# Reading a nanobody interface with a GGDEF domain

The target, from a gammaproteobacterial GGDEF domain-containing protein: LFQFLERLLAEKAGKSPVAVLMLDLDRFKPINDQHGHPAGDAVLYAIAERLSACVSQDDTVARMGGDEFPLLLPSQGDREIALKRAIQVAELILGRLARPFPLEGREFFVTASIGVALS

The starting nanobody (VHH): QVQLVESGGGLVQPGGSLRLSCAASGSISRVLSRGWYRQAPGKQRELVAHITSGGSTNYADSVKGRFTISRDNAKNTVYLQMNSLKPEDTAVYYCNEITFSPLDDSGSFYRIKTSWGQGTQVTVSS

Structure prediction before any mutation:
Amino acid sequence: LFQFLERLLAEKAGKSPVAVLMLDLDRFKPINDQHGHPAGDAVLYAIAERLSACVSQDDTVARMGGDEFPLLLPSQGDREIALKRAIQVAELILGRLARPFPLEGREFFVTASIGVALS
Amino acid sequence: QVQLVESGGGLVQPGGSLRLSCAASGSISRVLSRGWYRQAPGKQRELVAHITSGGSTNYADSVKGRFTISRDNAKNTVYLQMNSLKPEDTAVYYCNEITFSPLDDSGSFYRIKTSWGQGTQVTVSS
Repeated sequence: LFQFLERLLAEKAGKSPVAVLMLDLDRFKPINDQHGHPAGDAVLYAIAERLSACVSQDDTVARMGGDEFPLLLPSQGDREIALKRAIQVAELILGRLARPFPLEGREFFVTASIGVALS
Repeated sequence: QVQLVESGGGLVQPGGSLRLSCAASGSISRVLSRGWYRQAPGKQRELVAHITSGGSTNYADSVKGRFTISRDNAKNTVYLQMNSLKPEDTAVYYCNEITFSPLDDSGSFYRIKTSWGQGTQVTVSS
């Protein structure tokens, strides 16, 4: 993942800025431990759906590893515009994740933080 | 580390009013937004009200016209004024905030994160 992000940022060097967001889920392991792998997978799938709804068609949302979600936000503007959009998208994502995940008669709560890297 | 402490909850009769406070303490990060959520027994946690750093507000339909979110940036505090309370407003109320901070001095790496309070109980009953 880190090597992928470094490579992607290097390929964009000298071009329009890009922001890379990395979703870091807090306390996801207890969901698998307490409710089993199928419940954890369902939550991760639901997270991916919410992330996709927060971005535009020019953006990329991926899943790497079990619980890592990199997002790539290309920008038509300078670094300030790219950062402002990255903050807006991150705030939207965190707001949408603050709502519980109602799966099969249960409610799951996840908290997260988002790392942002600019080219 | 940021700590959020809610206060002002309690028991009130229908039609009454309460004012909730949420004070932030600890390491200072740039606040992007603050909000109030609530969770009644057996129900999902839901957004009640939200205010951005620029002052824009947003409310759940069920509380519009009755609840008002406001802030005092000097005190790092957000408020929820709750008027015309109804039994269905009974819940544990949580505040949160979304913050923004640089991870280093390079101007290239940042963290955006949500912090939550422990909650304060509001009970509306006759």

Residues are numbered sequentially along each chain, not by an antibody scheme. Every structure and outcome here is predicted, and none rests on measurement.

The site combines a target helix bearing Arg79, Leu83, Ile87, Glu91 and Leu94 with a target strand running from Ala112 to Leu118. The binder's third variable loop, CDR3, pairs with that strand through backbone hydrogen bonds and lays side chains against the helix. Its first loop, CDR1, and its framework add further contacts.

## CDR3 and the surrounding loops

The first design carries F109G, at a CDR3 phenylalanine that rests on target Ala117. The predicted interaction suffers greatly, and no reliable bound arrangement emerges. Glycine removes the ring and loosens the backbone, and either could destabilize the strand pairing.

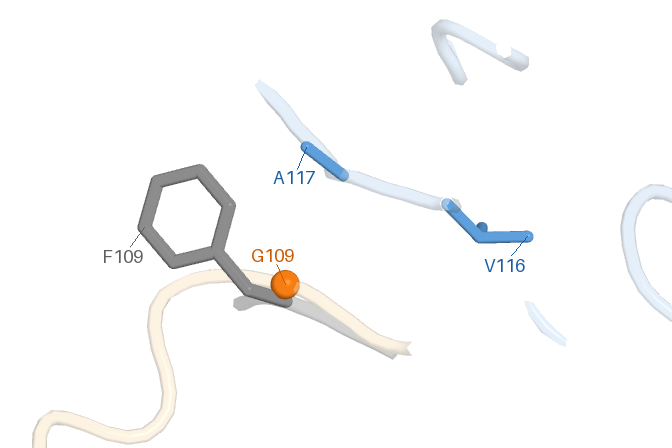
F109G beside target Val116 and Ala117, with the old side chain gray, the new one orange and target residues blue. Throughout, dashed lines are the polar contacts of just the one model drawn; the description keeps to bonds found in a majority of the models.

The next design combines L32Y, F100Y, G107R and Y110W. Binder Leu32, Phe100 and Tyr110 together cover target Leu83 and Ile87, while the Gly107 backbone bonds to target Arg79. For predicted binding, the set is highly detrimental. The binder cannot be placed with confidence, perhaps because larger rings crowd the helix or the new arginine repels target Arg79.

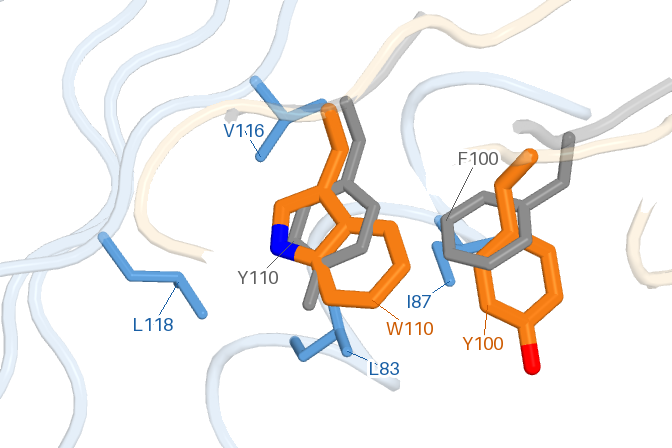
Y110W and F100Y with target Leu83, Ile87, Val116 and Leu118.

N58K changes a CDR2 asparagine that has no lasting contact with the target. This design is predicted to outperform the start and becomes the working design. Binder Lys58 makes no lasting contact either, so the contacts do not explain the gain.

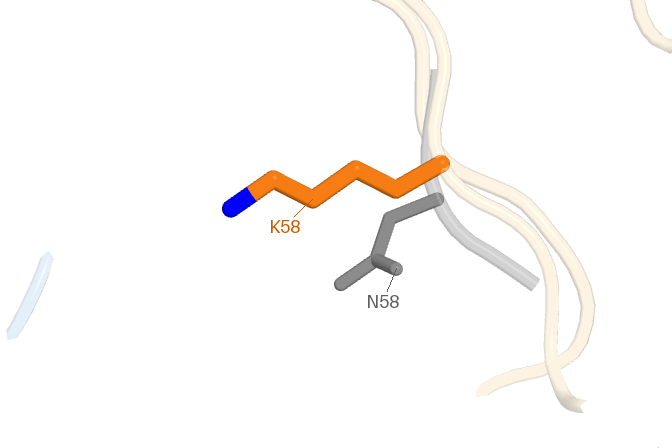
N58K, with no target residue near enough to draw.

F100M, G107D, Y110T and R111K alter binder residues that touch target Arg79, Leu83, Ile87, Ser113 and Val116. The modelled interaction suffers severely, leaving no dependable complex. Losing both aromatic rings over target Leu83 is a plausible cause, though the substitutions cannot be separated.

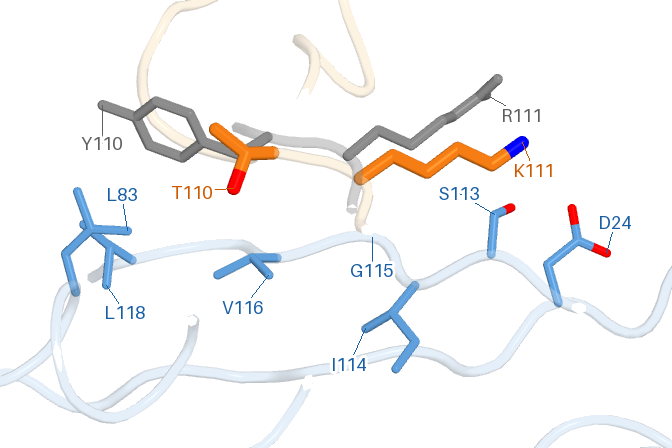
Y110T and R111K overlaid on the earlier pose, near target Leu83, Ser113 and Val116.

## The helix face and its neighbors

L32F, F100N, G107L and T114L come next. Binder Leu32 and Phe100 share target Ile87, Gly107 bonds to target Arg79, and Thr114 grazes target Leu94 and Ala112. As far as predicted binding goes, the set is detrimental. Binder Leu114 gains packing on target Leu94 and Ala98 and a backbone bond to Ala112, but most contact with target Ile87 disappears, as does the bond from position 107. Those losses probably outweigh the local gain.

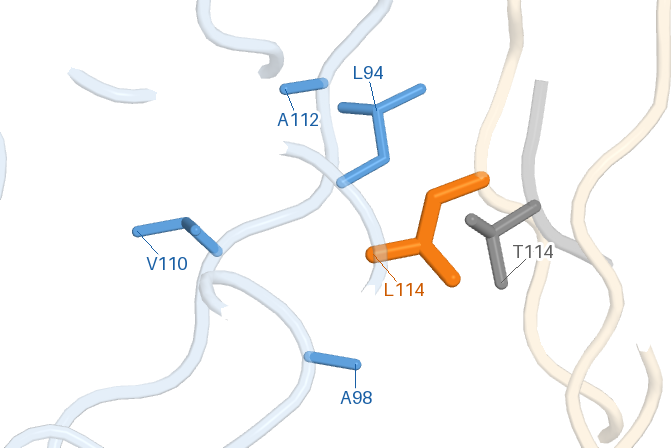
T114L with target Leu94, Ala98 and Ala112.

L32I reshapes a binder leucine lying against target Ile87 and Glu91. In the prediction it roughly matches the working design, which keeps Leu32. Isoleucine reaches the same residues, suggesting that either branched hydrocarbon fits.

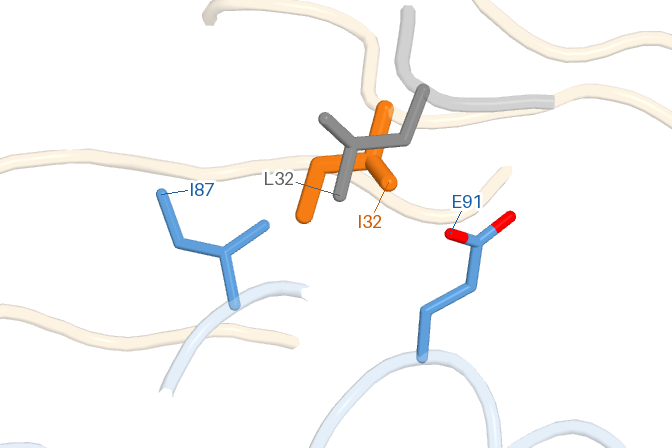
L32I with target Ile87 and Glu91.

L32I returns with S33A, G107L and I112R. Binder Ser33 and Gly107 hydrogen-bond to target Glu91 and Arg79 respectively, and binder Ile112 nestles among target Ile87, Ala90 and Leu94. The computed interaction suffers greatly, with no trustworthy placement. Since L32I alone is neutral, suspicion falls on the others, especially I112R, which would put a charge in a nonpolar patch.

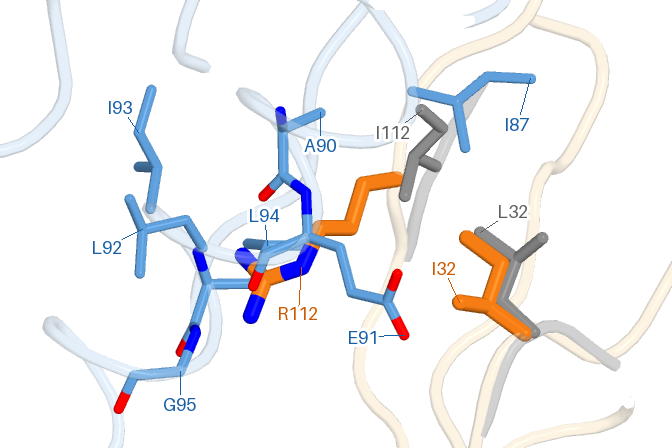
I112R and L32I overlaid on the earlier pose, near target Ile87, Ala90, Glu91 and Leu94.

In L32T, I98T and S108Q, the first two replace binder side chains covering target Ile87, Glu91 and Leu94, and the third replaces a serine bonded to target Arg79 and Leu118. For expected binding, this is strongly detrimental. The complex is too uncertain to interpret, but the smaller, more polar threonines may cover the helix poorly.

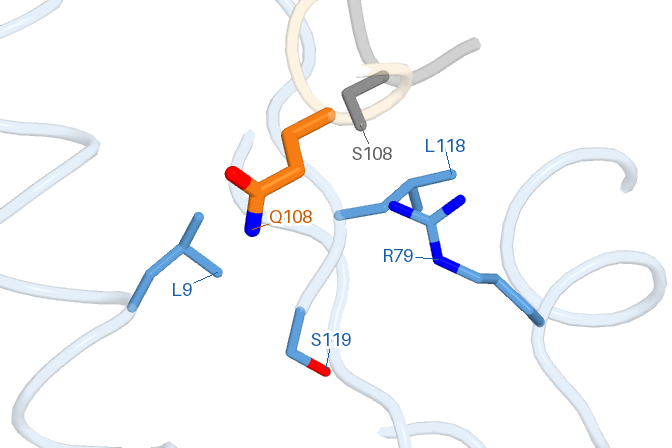
S108Q with target Leu9, Arg79 and Leu118.

Y110D changes a binder tyrosine whose ring lies on target Leu83 and whose backbone pairs with target Val116. It is predicted to underperform the working design by a wide margin, and no convincing pose remains. Aspartate can make the same backbone bonds in principle, so the likely problem is exchanging a broad ring for a short, charged group beside hydrophobic residues.

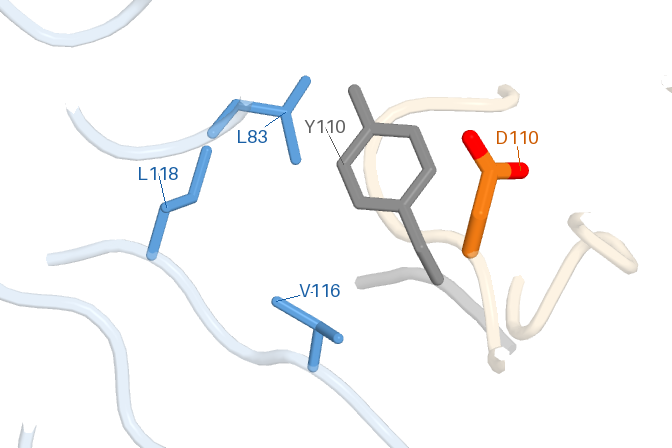
Y110D overlaid on the earlier pose, near target Leu83, Val116 and Leu118.

## Along the paired strands

F100L, P102V and T114P all fall in CDR3. Binder Phe100 covers target Leu83 and Ile87, Pro102 has no regular partner, and Thr114 brushes target Leu94 and Ala112. The predicted interaction benefits, and all three join N58K in the working design.

Binder Pro114 now sits against target Leu94 and Ala112, and Tyr110 adds packing on target Val116 and Leu118. Binder Leu100 only skims target Ile87, Val102 stays unengaged, and Arg45 loses target Phe109. Proline may help by adding nonpolar contact and stiffening the loop, although its effect is not isolated.

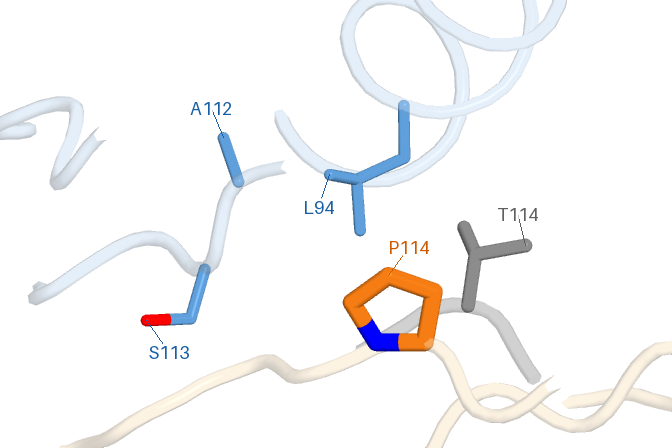
T114P with target Leu94, Ala112 and Ser113.

V102P, S108I and P114T restore two earlier residues and replace the serine bonded to target Arg79. As for modelled binding, the combination is detrimental. Binder Ile108 keeps its backbone bond to target Leu118 and packs there, but gives up the Arg79 bond. Binder Thr114 again makes only glancing contact and Tyr110 loses its added packing, consistent with a useful role for Pro114.

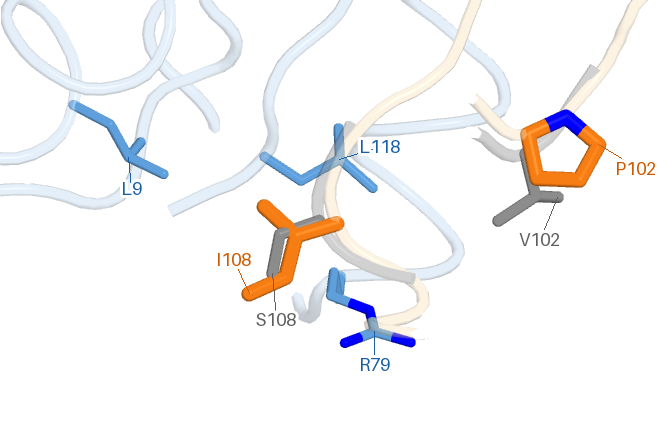
S108I and V102P, with target Leu9, Arg79 and Leu118.

Another design combines S33A, S106D, S108I and F109H. Binder Ser33 bonds to target Glu91, Ser106 and Ser108 meet target Arg79, and binder Phe109 now contacts target Phe2, Leu5, Glu6, Leu9 and Ala117. Its predicted binding about matches the working design, which is retained.

Binder His109 keeps only target Ala117, and the hydrogen bonds to target Glu91 and Arg79 vanish. New packing, of binder Ile108 on target Leu118 and binder Leu100 on target Ile87, may compensate.

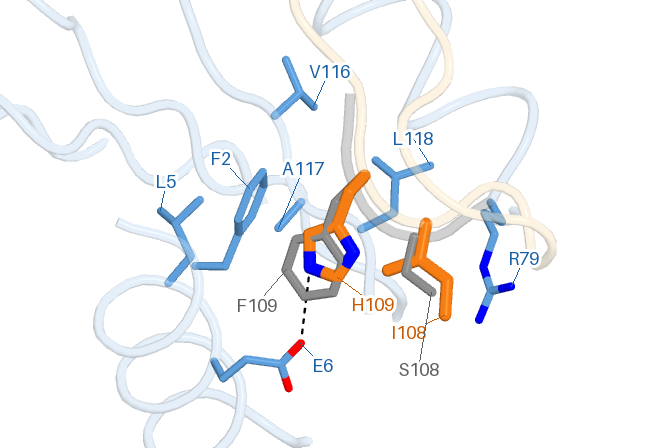
F109H and S108I with target Phe2, Arg79, Ala117 and Leu118.

L32F, S33R and F109M change the CDR1 contacts with target Ile87 and Glu91, along with the ring over target Ala117. The predicted interaction suffers heavily, and the binder's position becomes uncertain. Bulkier CDR1 residues may crowd the helix, and flexible methionine may be a poor stand-in for a flat ring.

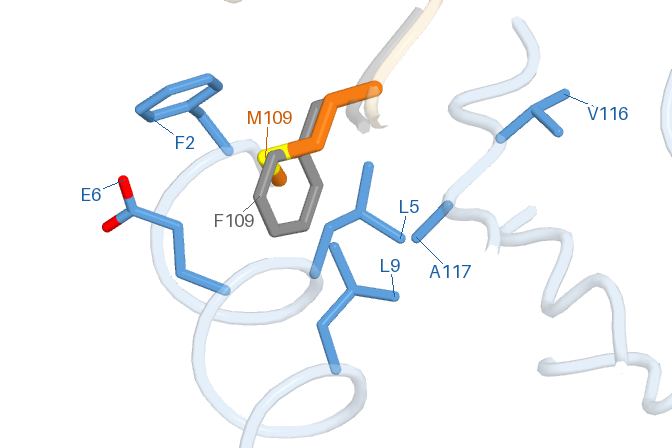
F109M with target Phe2, Leu5, Glu6, Leu9 and Ala117.

I98M, R111K and I112Y affect binder Ile98 on target Glu91 and Leu94, Arg111 on target Ser113, and Ile112 on target Ile87 and Ala90. For computed binding, the set is very detrimental, yielding no credible complex. Tyrosine, like arginine earlier, may be too large and polar for position 112, though neither is tested alone.

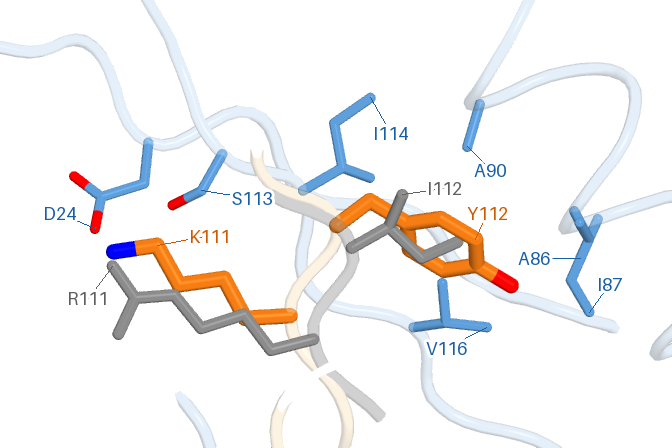
I112Y and R111K overlaid on the earlier pose, near target Ile87, Ala90 and Ser113.

S108I and F109H reappear with R111E and P114T, changing residues that meet target Arg79, Ala117, Ser113 and Leu94 respectively. This design is predicted to underperform the working design. Binder His109 gains a hydrogen bond to target Glu6, but Glu111 lacks the one to target Ser113, and Thr114 packs loosely. Because the first two substitutions belong to an earlier neutral set, R111E and P114T are the likelier causes.

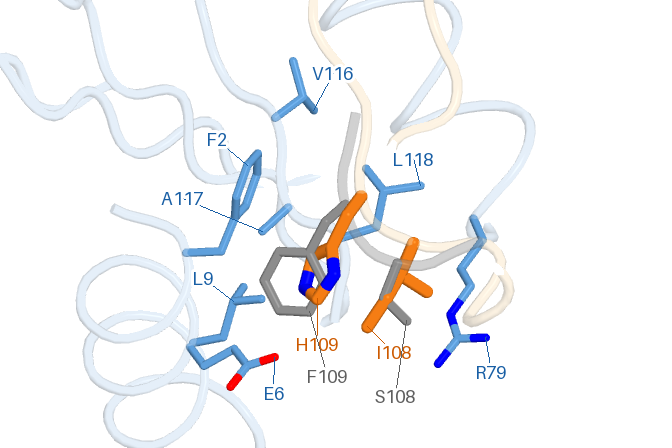
F109H and S108I with target Glu6, Arg79, Ala117 and Leu118.

F109L, Y110R and I112F replace binder side chains lying on target Ala117, Leu83 and Ile87 respectively, among other partners. The expected interaction suffers greatly, with no well-defined pose. Removing two rings while enlarging position 112 probably disrupts the packing around the paired strands.

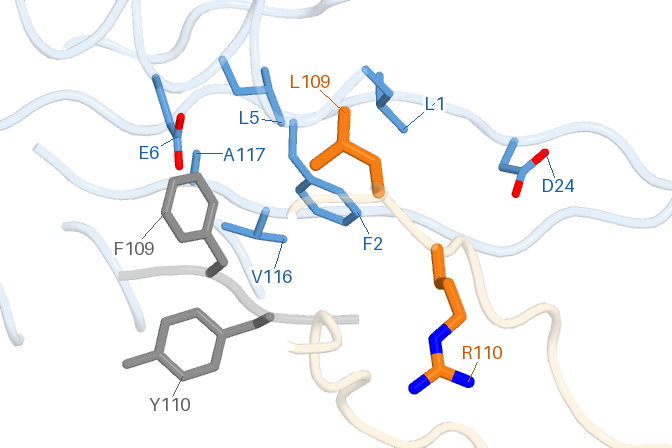
F109L and Y110R overlaid on the earlier pose, near target Phe2, Leu5, Val116 and Ala117.

R30S, S106D, S108D and K113R follow. Binder Arg30 has no persistent partner, Ser106 grazes target Arg79, Ser108 hydrogen-bonds to it, and Lys113 leans on target Ser113. As far as predicted binding goes, the set is beneficial, and all four are kept.

Binder Asp108 forms a salt bridge with target Arg79 while preserving its backbone bond to target Leu118, and binder Leu100 settles onto target Ile87. Contacts at the other three substituted positions are unchanged. The charge pair is the most apparent explanation, though no design isolates it.

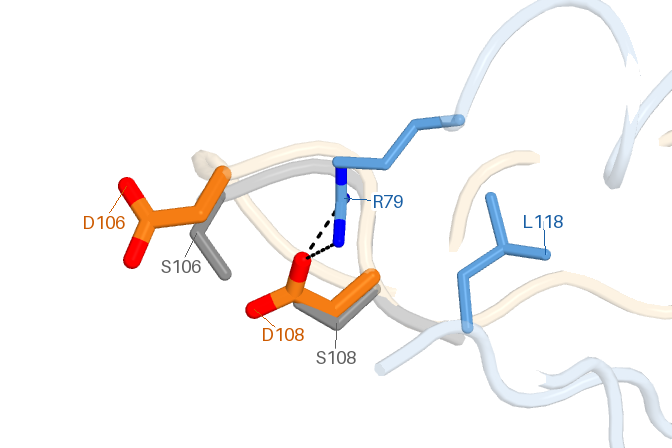
S108D and S106D with target Arg79 and Leu118.

## The whole interface

That design is the best overall: QVQLVESGGGLVQPGGSLRLSCAASGSISSVLSRGWYRQAPGKQRELVAHITSGGSTKYADSVKGRFTISRDNAKNTVYLQMNSLKPEDTAVYYCNEITLSVLDDDGDFYRIRPSWGQGTQVTVSS

It carries R30S, N58K, F100L, P102V, S106D, S108D, K113R and T114P. It is predicted to bind far better than the start, with moderate confidence in the modelled interface.

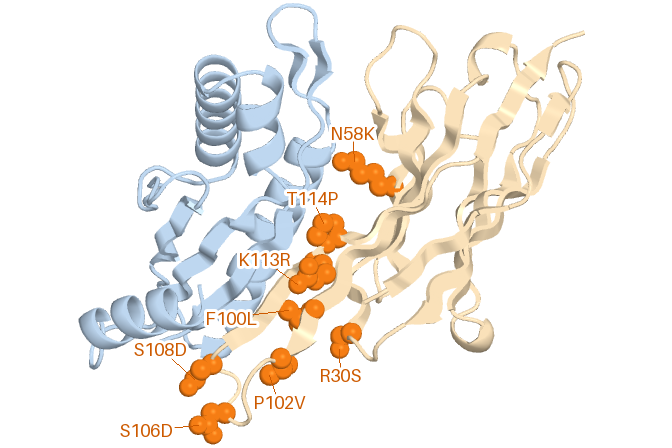
The final complex, with the target pale blue, the binder pale orange and side chains that differ from the start as orange spheres.

The predictions favor a CDR3 whose backbone at positions 108, 110 and 112 pairs with target Leu118, Val116 and Ile114. Single substitutions most clearly support keeping binder Phe109 and Tyr110, although histidine at 109 is tolerated in one combination. Grouped substitutions suggest a compact hydrophobic Ile112 against the helix, an acidic Asp108 facing target Arg79, Arg111 bonding to target Ser113, and Pro114 on target Leu94 and Ala112.

Around this core, the favored binder covers the helix with aliphatic residues at 32, 98 and 100, keeps position 33 small, and rests framework Tyr37 and Trp116 on target Ala98. Binder Lys58 is also favored, for reasons the contacts leave open. The predictions argue against glycine at binder position 109 and aspartate at 110 and, less directly, against bulky or charged residues at 112, aromatic ones at 32, and small polar replacements that uncover the target's hydrophobic helix face.